The target was a bacterial PadR family transcriptional regulator.

Target sequence: MSSKPLVAAATKPLVLAILRRGENYGYQIIQKISEISGEELSWSEPMLYPFLQRLEKDGLIRSRWKIADNKRLRRYYRLTELGLAELENERLQWFKVQAYFKALLEEARRPIATER

Starting nanobody, numbered sequentially along the chain: QVQLVESGGGSVQAGGSLRLSCAASGSTSSISMYGWFRQAPGKEREGVAALLTKSGTTYYADSVKGRFTVSLDNAKNTVYLQMNSLKPEDTALYYCAAVRNIYRSDDFEKLVDYWGQGTQVTVSA

Folding the sequences together gives this model.
């Protein structure tokens, strides 16, 4: 399952949603999206890291280097206040489209009117 | 290309100080981060300190925070690691490292494009 345009449009809200739950380094984000999607979404490092760079440049996330549990120096990302606000805006827009879709599909379930 | 040459290692008693130097040469304007790693005998190499060249922001492993200071002299293209209050646990081969693109990976060691040869630090009890 993957419409390339739909997956691309979902990347931003999904990354922000993962980071709302806690600070993560990039590989953890790749693992988390794979788990949540039942391996239907498989983000790669060449795709994800430039995207994270863009989000940080836009002020939506911030990163820092720290030692992880395995004593490796890793780059962790977290949401900023602006990033949290953007996530809520993205969530509302996705739910809005879903509501439109649901309404139209329920209307489509009405019997077709007979001719006059 | 970038070349990194460490110096300043040696033997010191616990509580002493050493200052390591890492002279960078070549196309150093492309470097966005310098760092120090160390590897003790029989152990995995570990990150010690890092410095972003653009902002000057520094990062330290918890085990050295407050005792070690990383700095950069842009005019000399030289990275320093000032090591104070040294402990026997700090005994290791210390490596200078340089990174061009910090957005290639979330793992500092995987980011390293250029390594120095290492300089030995020995701290006796």
């Amino acid at each position: 399952m993957s419409s390339k345009p739909l997956v691309a449009a979902a990347t931003k809200p999904l990354v922000l949603a993962i980071l709302r739950r806690g600070e993560n380094y990039g590989y953890q984000i790749i693992q988390k999206i794979s788990e949540i999607s039942g391996e239907e979404l498989s983000w790669s490092e060449p795709m994800l890291y430039p995207f994270l760079q863009r989000l940080e440049k836009d002020g939506l996330i911030r990163s820092r280097w720290k030692i992880a549990d395995n004593k490796r120096l890793r780059r962790y990302y977290r949401l900023t206040e602006l990033g949290l606000a953007e996530l809520e805006n993205e969530r509302l827009q996705w739910f809005k489209v879903q509501a439109y879709f649901k309404a139209l599909l329920e209307e489509a379930r009405r019997p077709i009117a007979t001719e006059r | 290309q970038v070349q990194l040459v460490e110096s300043g290692g040696g033997s010191v008693q616990a509580g002493g100080s050493l200052r390591l130097s890492c002279a960078a040469s070549g196309s150093t304007s492309s470097i966005s981060m310098y760092g120090w790693f160390r590897q003790a005998p029989g152990k995995e190499r570990e990150g010690v300190a890092a410095l972003l060249t653009k902002s000057g922001t520094t990062y330290y492993a918890d085990s050295v925070k407050g005792r070690f200071t990383v700095s950069l002299d842009n005019a000399k293209n030289t990275v320093y690691l000032q090591m104070n209050s040294l402990k026997p646990e700090d005994t290791a081969l210390y490596y200078c490292a340089a990174v061009r693109n910090i957005y290639r990976s979330d793992d500092f060691e995987k980011l390293v494009d250029y390594w120095g040869q290492g300089t030995q630090v020995t701290v006796s009890a």

All structures and binding effects described here were computed, and none was measured.

## Variant 1: position 50

The swap p.Ala50Leu left predicted affinity about the same. In the binder's CDR2, Ala50 had grazed target Leu73, whereas leucine rested against target Trp65. Binder Tyr103 lost its hydrogen bond to target Arg75, perhaps offsetting that gain. The starting design remained the baseline.

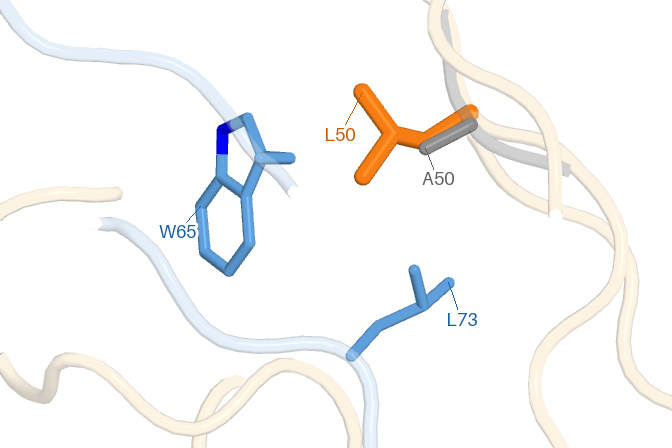
The swap p.Ala50Leu beside Trp65 and Leu73, with the old side chain gray, the new one orange and target residues blue. Only one of the repeated predictions is pictured each time, with dashes for its possible hydrogen bonds; some don't hold up in repeat predictions, and the text doesn't count them.

## Variant 2: position 108

With p.Phe108Ile, predicted affinity decreased. This CDR3 phenylalanine had lain against target Trp65 and Leu73, sharing a backbone hydrogen bond with the latter. The variant could not be placed reliably, so a need for the ring was only an inference.

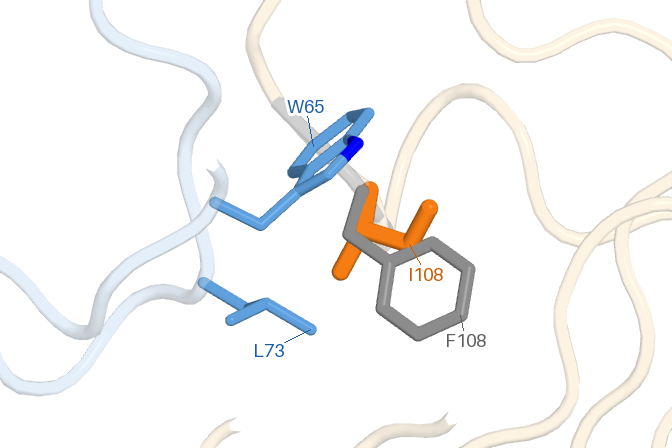
The swap p.Phe108Ile beside target Trp65 and Leu73.

## Variant 3: position 59

After p.Tyr59Phe in CDR2, predicted affinity held steady. Tyrosine had contacted target Arg64 and Trp65, while phenylalanine kept only Trp65. The hydroxyl apparently contributed little.

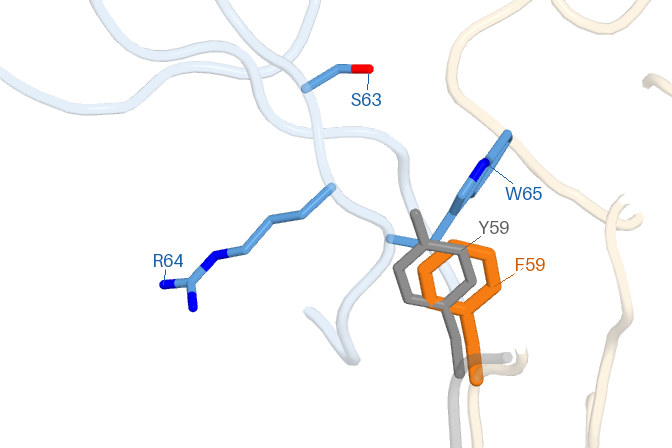
The swap p.Tyr59Phe near target Ser63, Arg64 and Trp65.

## Variant 4: position 59

The swap p.Tyr59His made little difference to predicted affinity. This smaller, more polar ring also retained target Trp65 and lost Arg64, again suggesting that the Arg64 contact was dispensable.

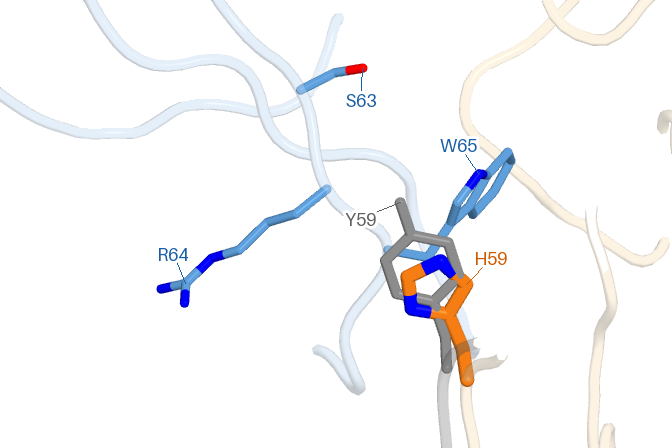
The swap p.Tyr59His near target Ser63, Arg64 and Trp65.

## Variant 5: positions 102, 104 and 106

Combining p.Ile102Glu + p.Arg104Ile + p.Asp106Tyr in CDR3 decreased predicted affinity. Binder Ile102 had contacted target Arg75, Arg104 had brushed target Tyr49, and Asp106 had formed a salt bridge with target Arg74. No dependable structure emerged, and no single swap could be blamed.

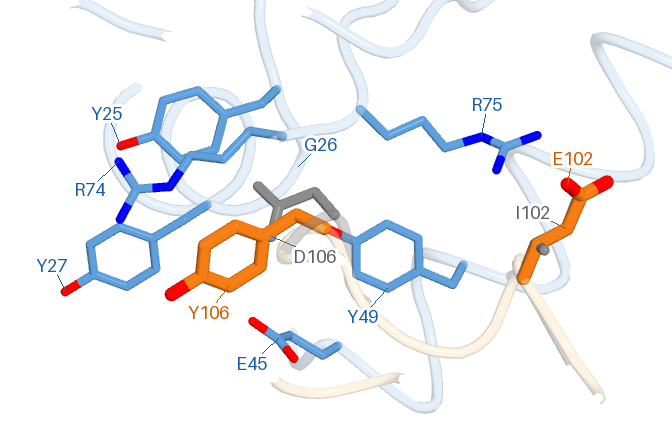
The swaps p.Ile102Glu + p.Asp106Tyr near target Tyr49, Arg74 and Arg75.

## Variant 6: position 106

With p.Asp106Asn, predicted affinity decreased. Besides its salt bridge, aspartate had hydrogen-bonded to target Tyr49 and the backbone of target Gly26, Tyr27 and Arg75. Asparagine replaces one acceptor oxygen with a donor group, which may have suited this site poorly, although its placement was uncertain.

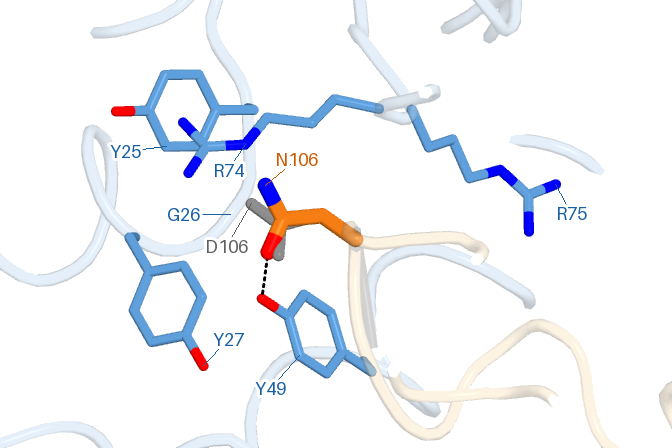
The swap p.Asp106Asn among target Gly26, Tyr27, Tyr49 and Arg74.

## Variant 7: position 103

The CDR3 swap p.Tyr103Trp increased predicted affinity. Tyrosine had rested on target Gln53 and Arg75, with hydrogen bonds to Glu56 and Arg75. Tryptophan gave up those bonds but spread across target Leu52, Gln53, Glu56, Arg75 and Tyr77. Its broader ring probably repaid the loss by covering more surface. This variant became the baseline.

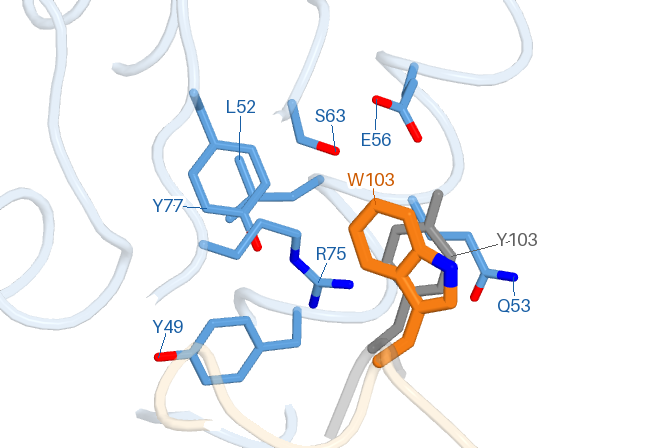
The swap p.Tyr103Trp among target Leu52, Gln53, Glu56, Arg75 and Tyr77.

## Variant 8: positions 50, 108 and 111

For p.Ala50Met + p.Phe108Tyr + p.Leu111Gln, predicted affinity decreased sharply. All three original residues had faced the target's Trp65–Leu73 patch, with CDR3 Leu111 lying on the tryptophan. Added bulk and polarity may have disturbed this hydrophobic cluster, but the modelled complex was too uncertain to tell.

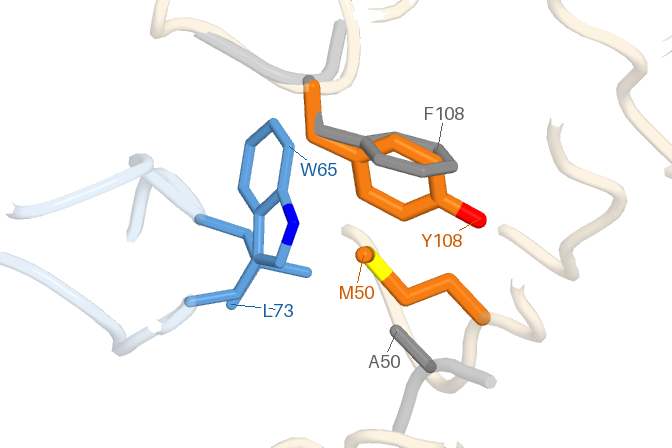
The swaps p.Ala50Met + p.Phe108Tyr beside target Trp65 and Leu73.

## Variant 9: positions 102, 107 and 108

The swaps p.Ile102Leu + p.Asp107Ser + p.Phe108Leu brought a large decrease in predicted affinity. In the baseline's CDR3, Ile102 and Phe108 had both touched target Trp65, and Asp107 had paired with target Arg72. A ring and a charge disappeared together, with no reliable structure to show the consequences.

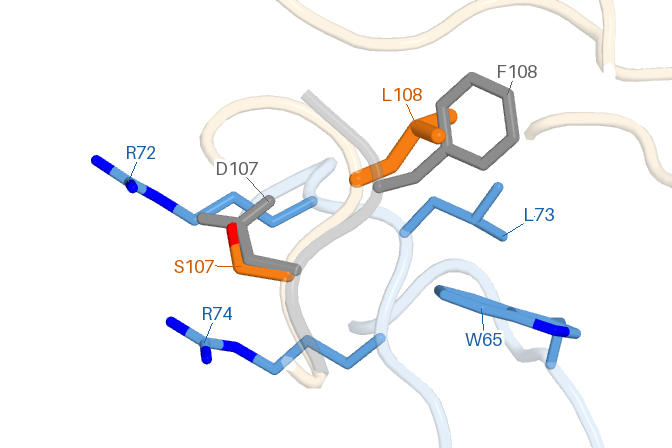
The swaps p.Asp107Ser + p.Phe108Leu near target Trp65, Arg72, Leu73 and Arg74.

## Variant 10: position 106

On its own, p.Asp106Tyr decreased predicted affinity. Tyrosine removed a negative charge near target Glu45 and lay against Tyr25, Tyr27, Glu45, Tyr49 and Arg74. However, it lost the salt bridge and the hydrogen bonds to target Gly26, Tyr27 and Tyr49. Binder Trp103 also left target Leu52 and Tyr77, suggesting that the ring fitted at a cost.

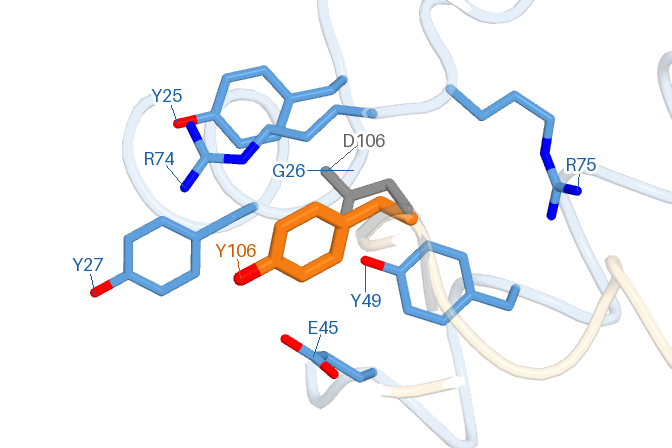
The swap p.Asp106Tyr among target Tyr25, Tyr27, Glu45, Tyr49 and Arg74.

## Variant 11: positions 104, 106 and 108

With p.Arg104Lys + p.Asp106Gln + p.Phe108Asn, predicted affinity decreased. Lysine, like arginine, only skimmed target Tyr49. Glutamine lost the salt bridge to target Arg74, while asparagine kept target Leu73 but lost Trp65. Either loss could have mattered, and new contacts from binder Met33, Ala50 and Leu52 evidently did not compensate.

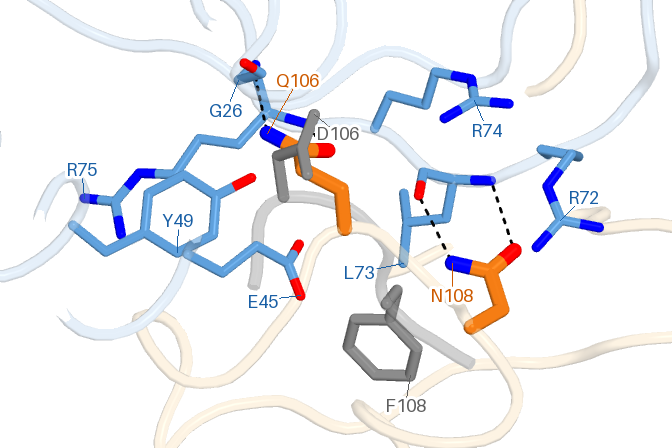
The swaps p.Asp106Gln + p.Phe108Asn near target Glu45, Tyr49, Leu73 and Arg75.

## Variant 12: position 106

After p.Asp106Ala, predicted affinity was essentially unchanged, and the baseline stayed. Alanine lost the carboxylate's bonds but kept contact with target Tyr25 and Tyr49 and the backbone hydrogen bond to Arg75. Relief from repulsion by target Glu45 may have balanced the losses. Charge thus seemed optional here, provided the replacement was small.

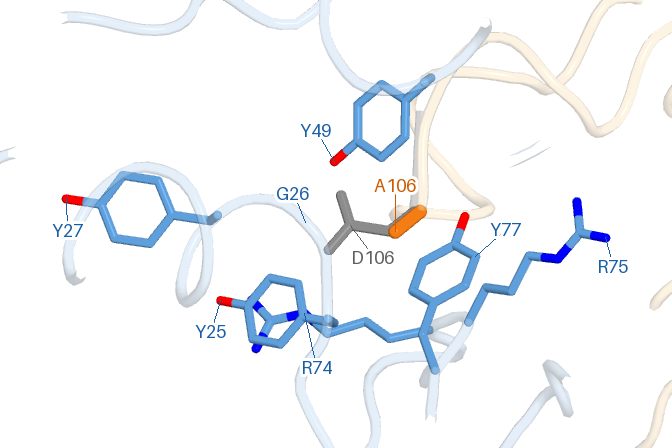
The swap p.Asp106Ala near target Tyr25, Tyr49, Arg74 and Arg75.

## Variant 13: positions 103, 106 and 107

Together, p.Trp103His + p.Asp106Glu + p.Asp107Thr greatly decreased predicted affinity. They shrank the ring covering target Gln53 and Arg75, lengthened the acid facing target Arg74, and removed the charge paired with target Arg72. The new arrangement could not be modelled with confidence, leaving each swap's share unknown.

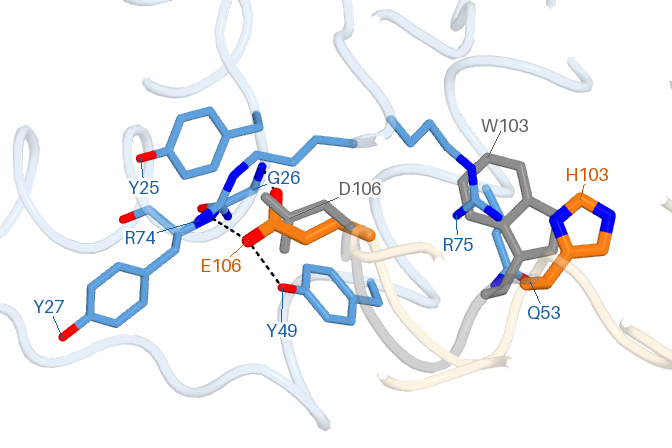
The swaps p.Trp103His + p.Asp106Glu near target Tyr49, Gln53, Arg74 and Arg75.

## Variant 14: position 108

The swap p.Phe108Val caused a steep decrease in predicted affinity. Yet valine still touched target Trp65 and Leu73 and kept the backbone hydrogen bond, so the contacts did not explain the result. A small, branched side chain may simply have filled the space less well.

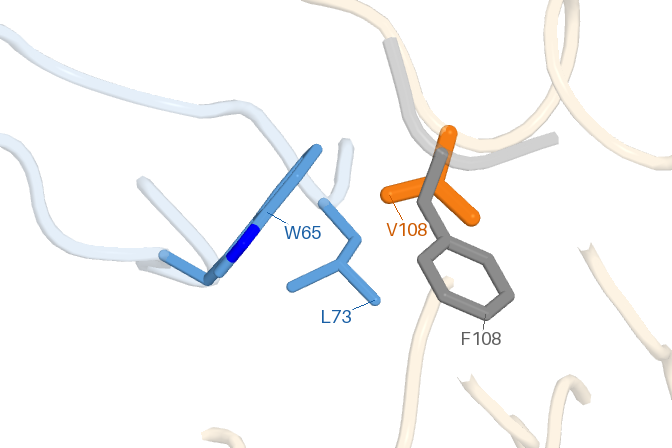
The swap p.Phe108Val beside target Trp65 and Leu73.

## Variant 15: position 59

With p.Tyr59Ala, predicted affinity increased. Where tyrosine had leaned on target Arg64 and Trp65, alanine only grazed Trp65, Lys66 and Ile67. Meanwhile, binder Ala50 settled against target Leu73 and binder Leu52 against target Trp65, although binder Asp62 approached the like-charged target Asp69. Removing the ring, which phenylalanine and histidine had preserved, may have let neighbors sit closer. The swap joined Trp103 in the baseline.

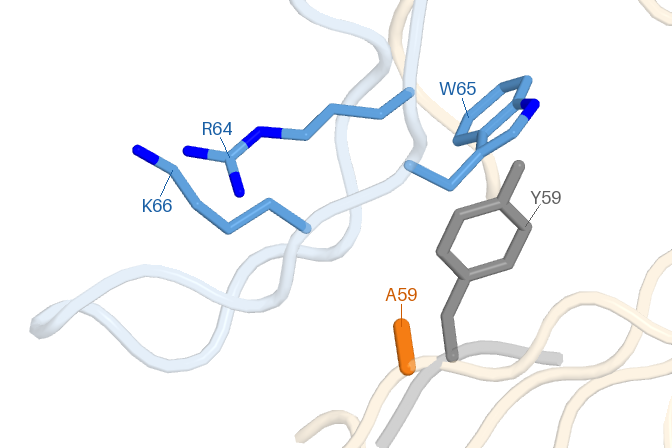
The swap p.Tyr59Ala near target Arg64, Trp65 and Lys66.

## Variant 16: position 106

Repeated on the new baseline, p.Asp106Tyr again decreased predicted affinity. The ring gained packing but lost the salt bridge to target Arg74 and the hydrogen bonds to Gly26 and Tyr27. Binder Trp103 also lost target Leu52, Glu56 and Tyr77. Bulk at position 106 still appeared unfavorable.

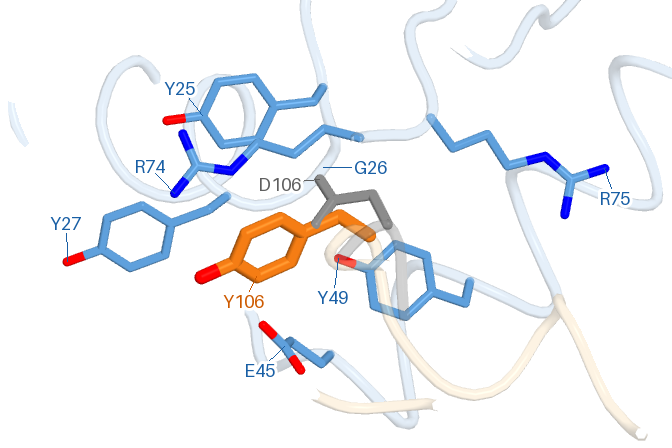
The swap p.Asp106Tyr among target Gly26, Tyr27, Glu45, Tyr49 and Arg74.

## Variant 17: positions 52, 99 and 107

The combination p.Leu52Glu + p.Val99Ala + p.Asp107Leu increased predicted affinity. In CDR2, Glu52 retained little of leucine's contact with target Trp65, while CDR3 position 99 had no stable target contact before or after. Binder Leu107 traded salt bridges for packing against target Arg72 and Arg74, and binder Glu109 gained a salt bridge to Arg72. Arginine's long carbon stem can accommodate a nonpolar neighbor, which may have helped, but no swap was tested alone. All three entered the baseline, even though binder Trp103 lost target Leu52, Glu56 and Tyr77.

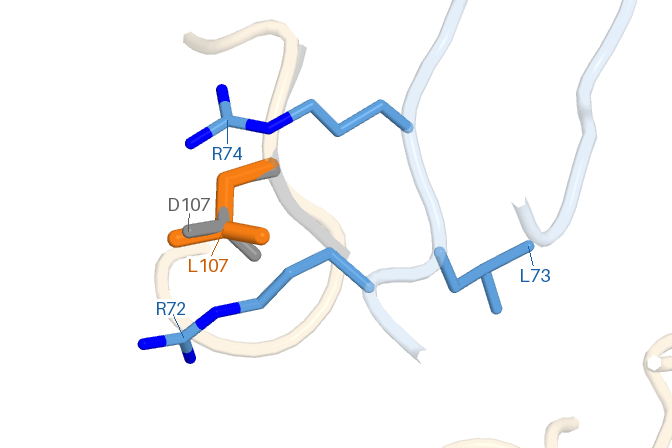
The swap p.Asp107Leu beside target Arg72, Leu73 and Arg74.

## The resulting design

The best design carried p.Leu52Glu + p.Tyr59Ala + p.Val99Ala + p.Tyr103Trp + p.Asp107Leu. Its predicted affinity was far above that of the starting nanobody, and its interface was modelled with confidence.

Final sequence: QVQLVESGGGSVQAGGSLRLSCAASGSTSSISMYGWFRQAPGKEREGVAALETKSGTTAYADSVKGRFTVSLDNAKNTVYLQMNSLKPEDTALYYCAAARNIWRSDLFEKLVDYWGQGTQVTVSA

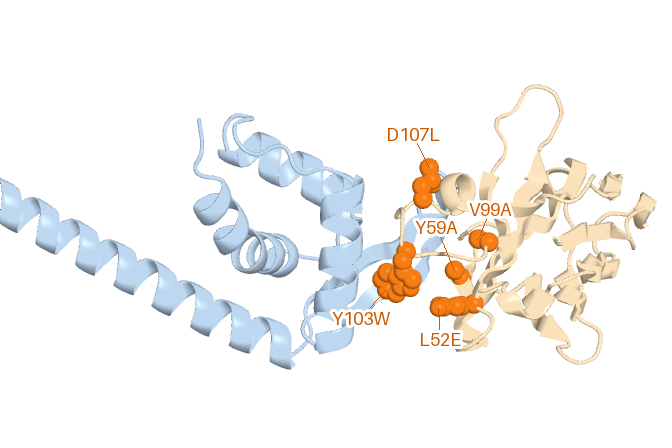
The final complex, with the target pale blue, the binder pale orange and side chains that differ from the start as orange spheres.

## What the predictions favored

The binder's CDR3 carried most of the interface. The predictions favored phenylalanine at position 108 against target Trp65 and Leu73, surrounded by the binder's nonpolar Met33, Ile102 and Leu111. At 103 they favored a broad tryptophan ring over target Gln53 and Arg75. At 106, aspartate suited the polar site formed by target Gly26, Tyr27, Tyr49 and Arg74, although alanine did about as well.

Elsewhere in the binder, a small side chain at 59 outperformed the rings tried there. Leucine at 107 was compatible with the target's arginines, at least alongside Glu52 and Ala99. The predictions argued against putting asparagine or a bulky tyrosine at 106, and against replacing Phe108, since every variant that lacked it had lower predicted affinity.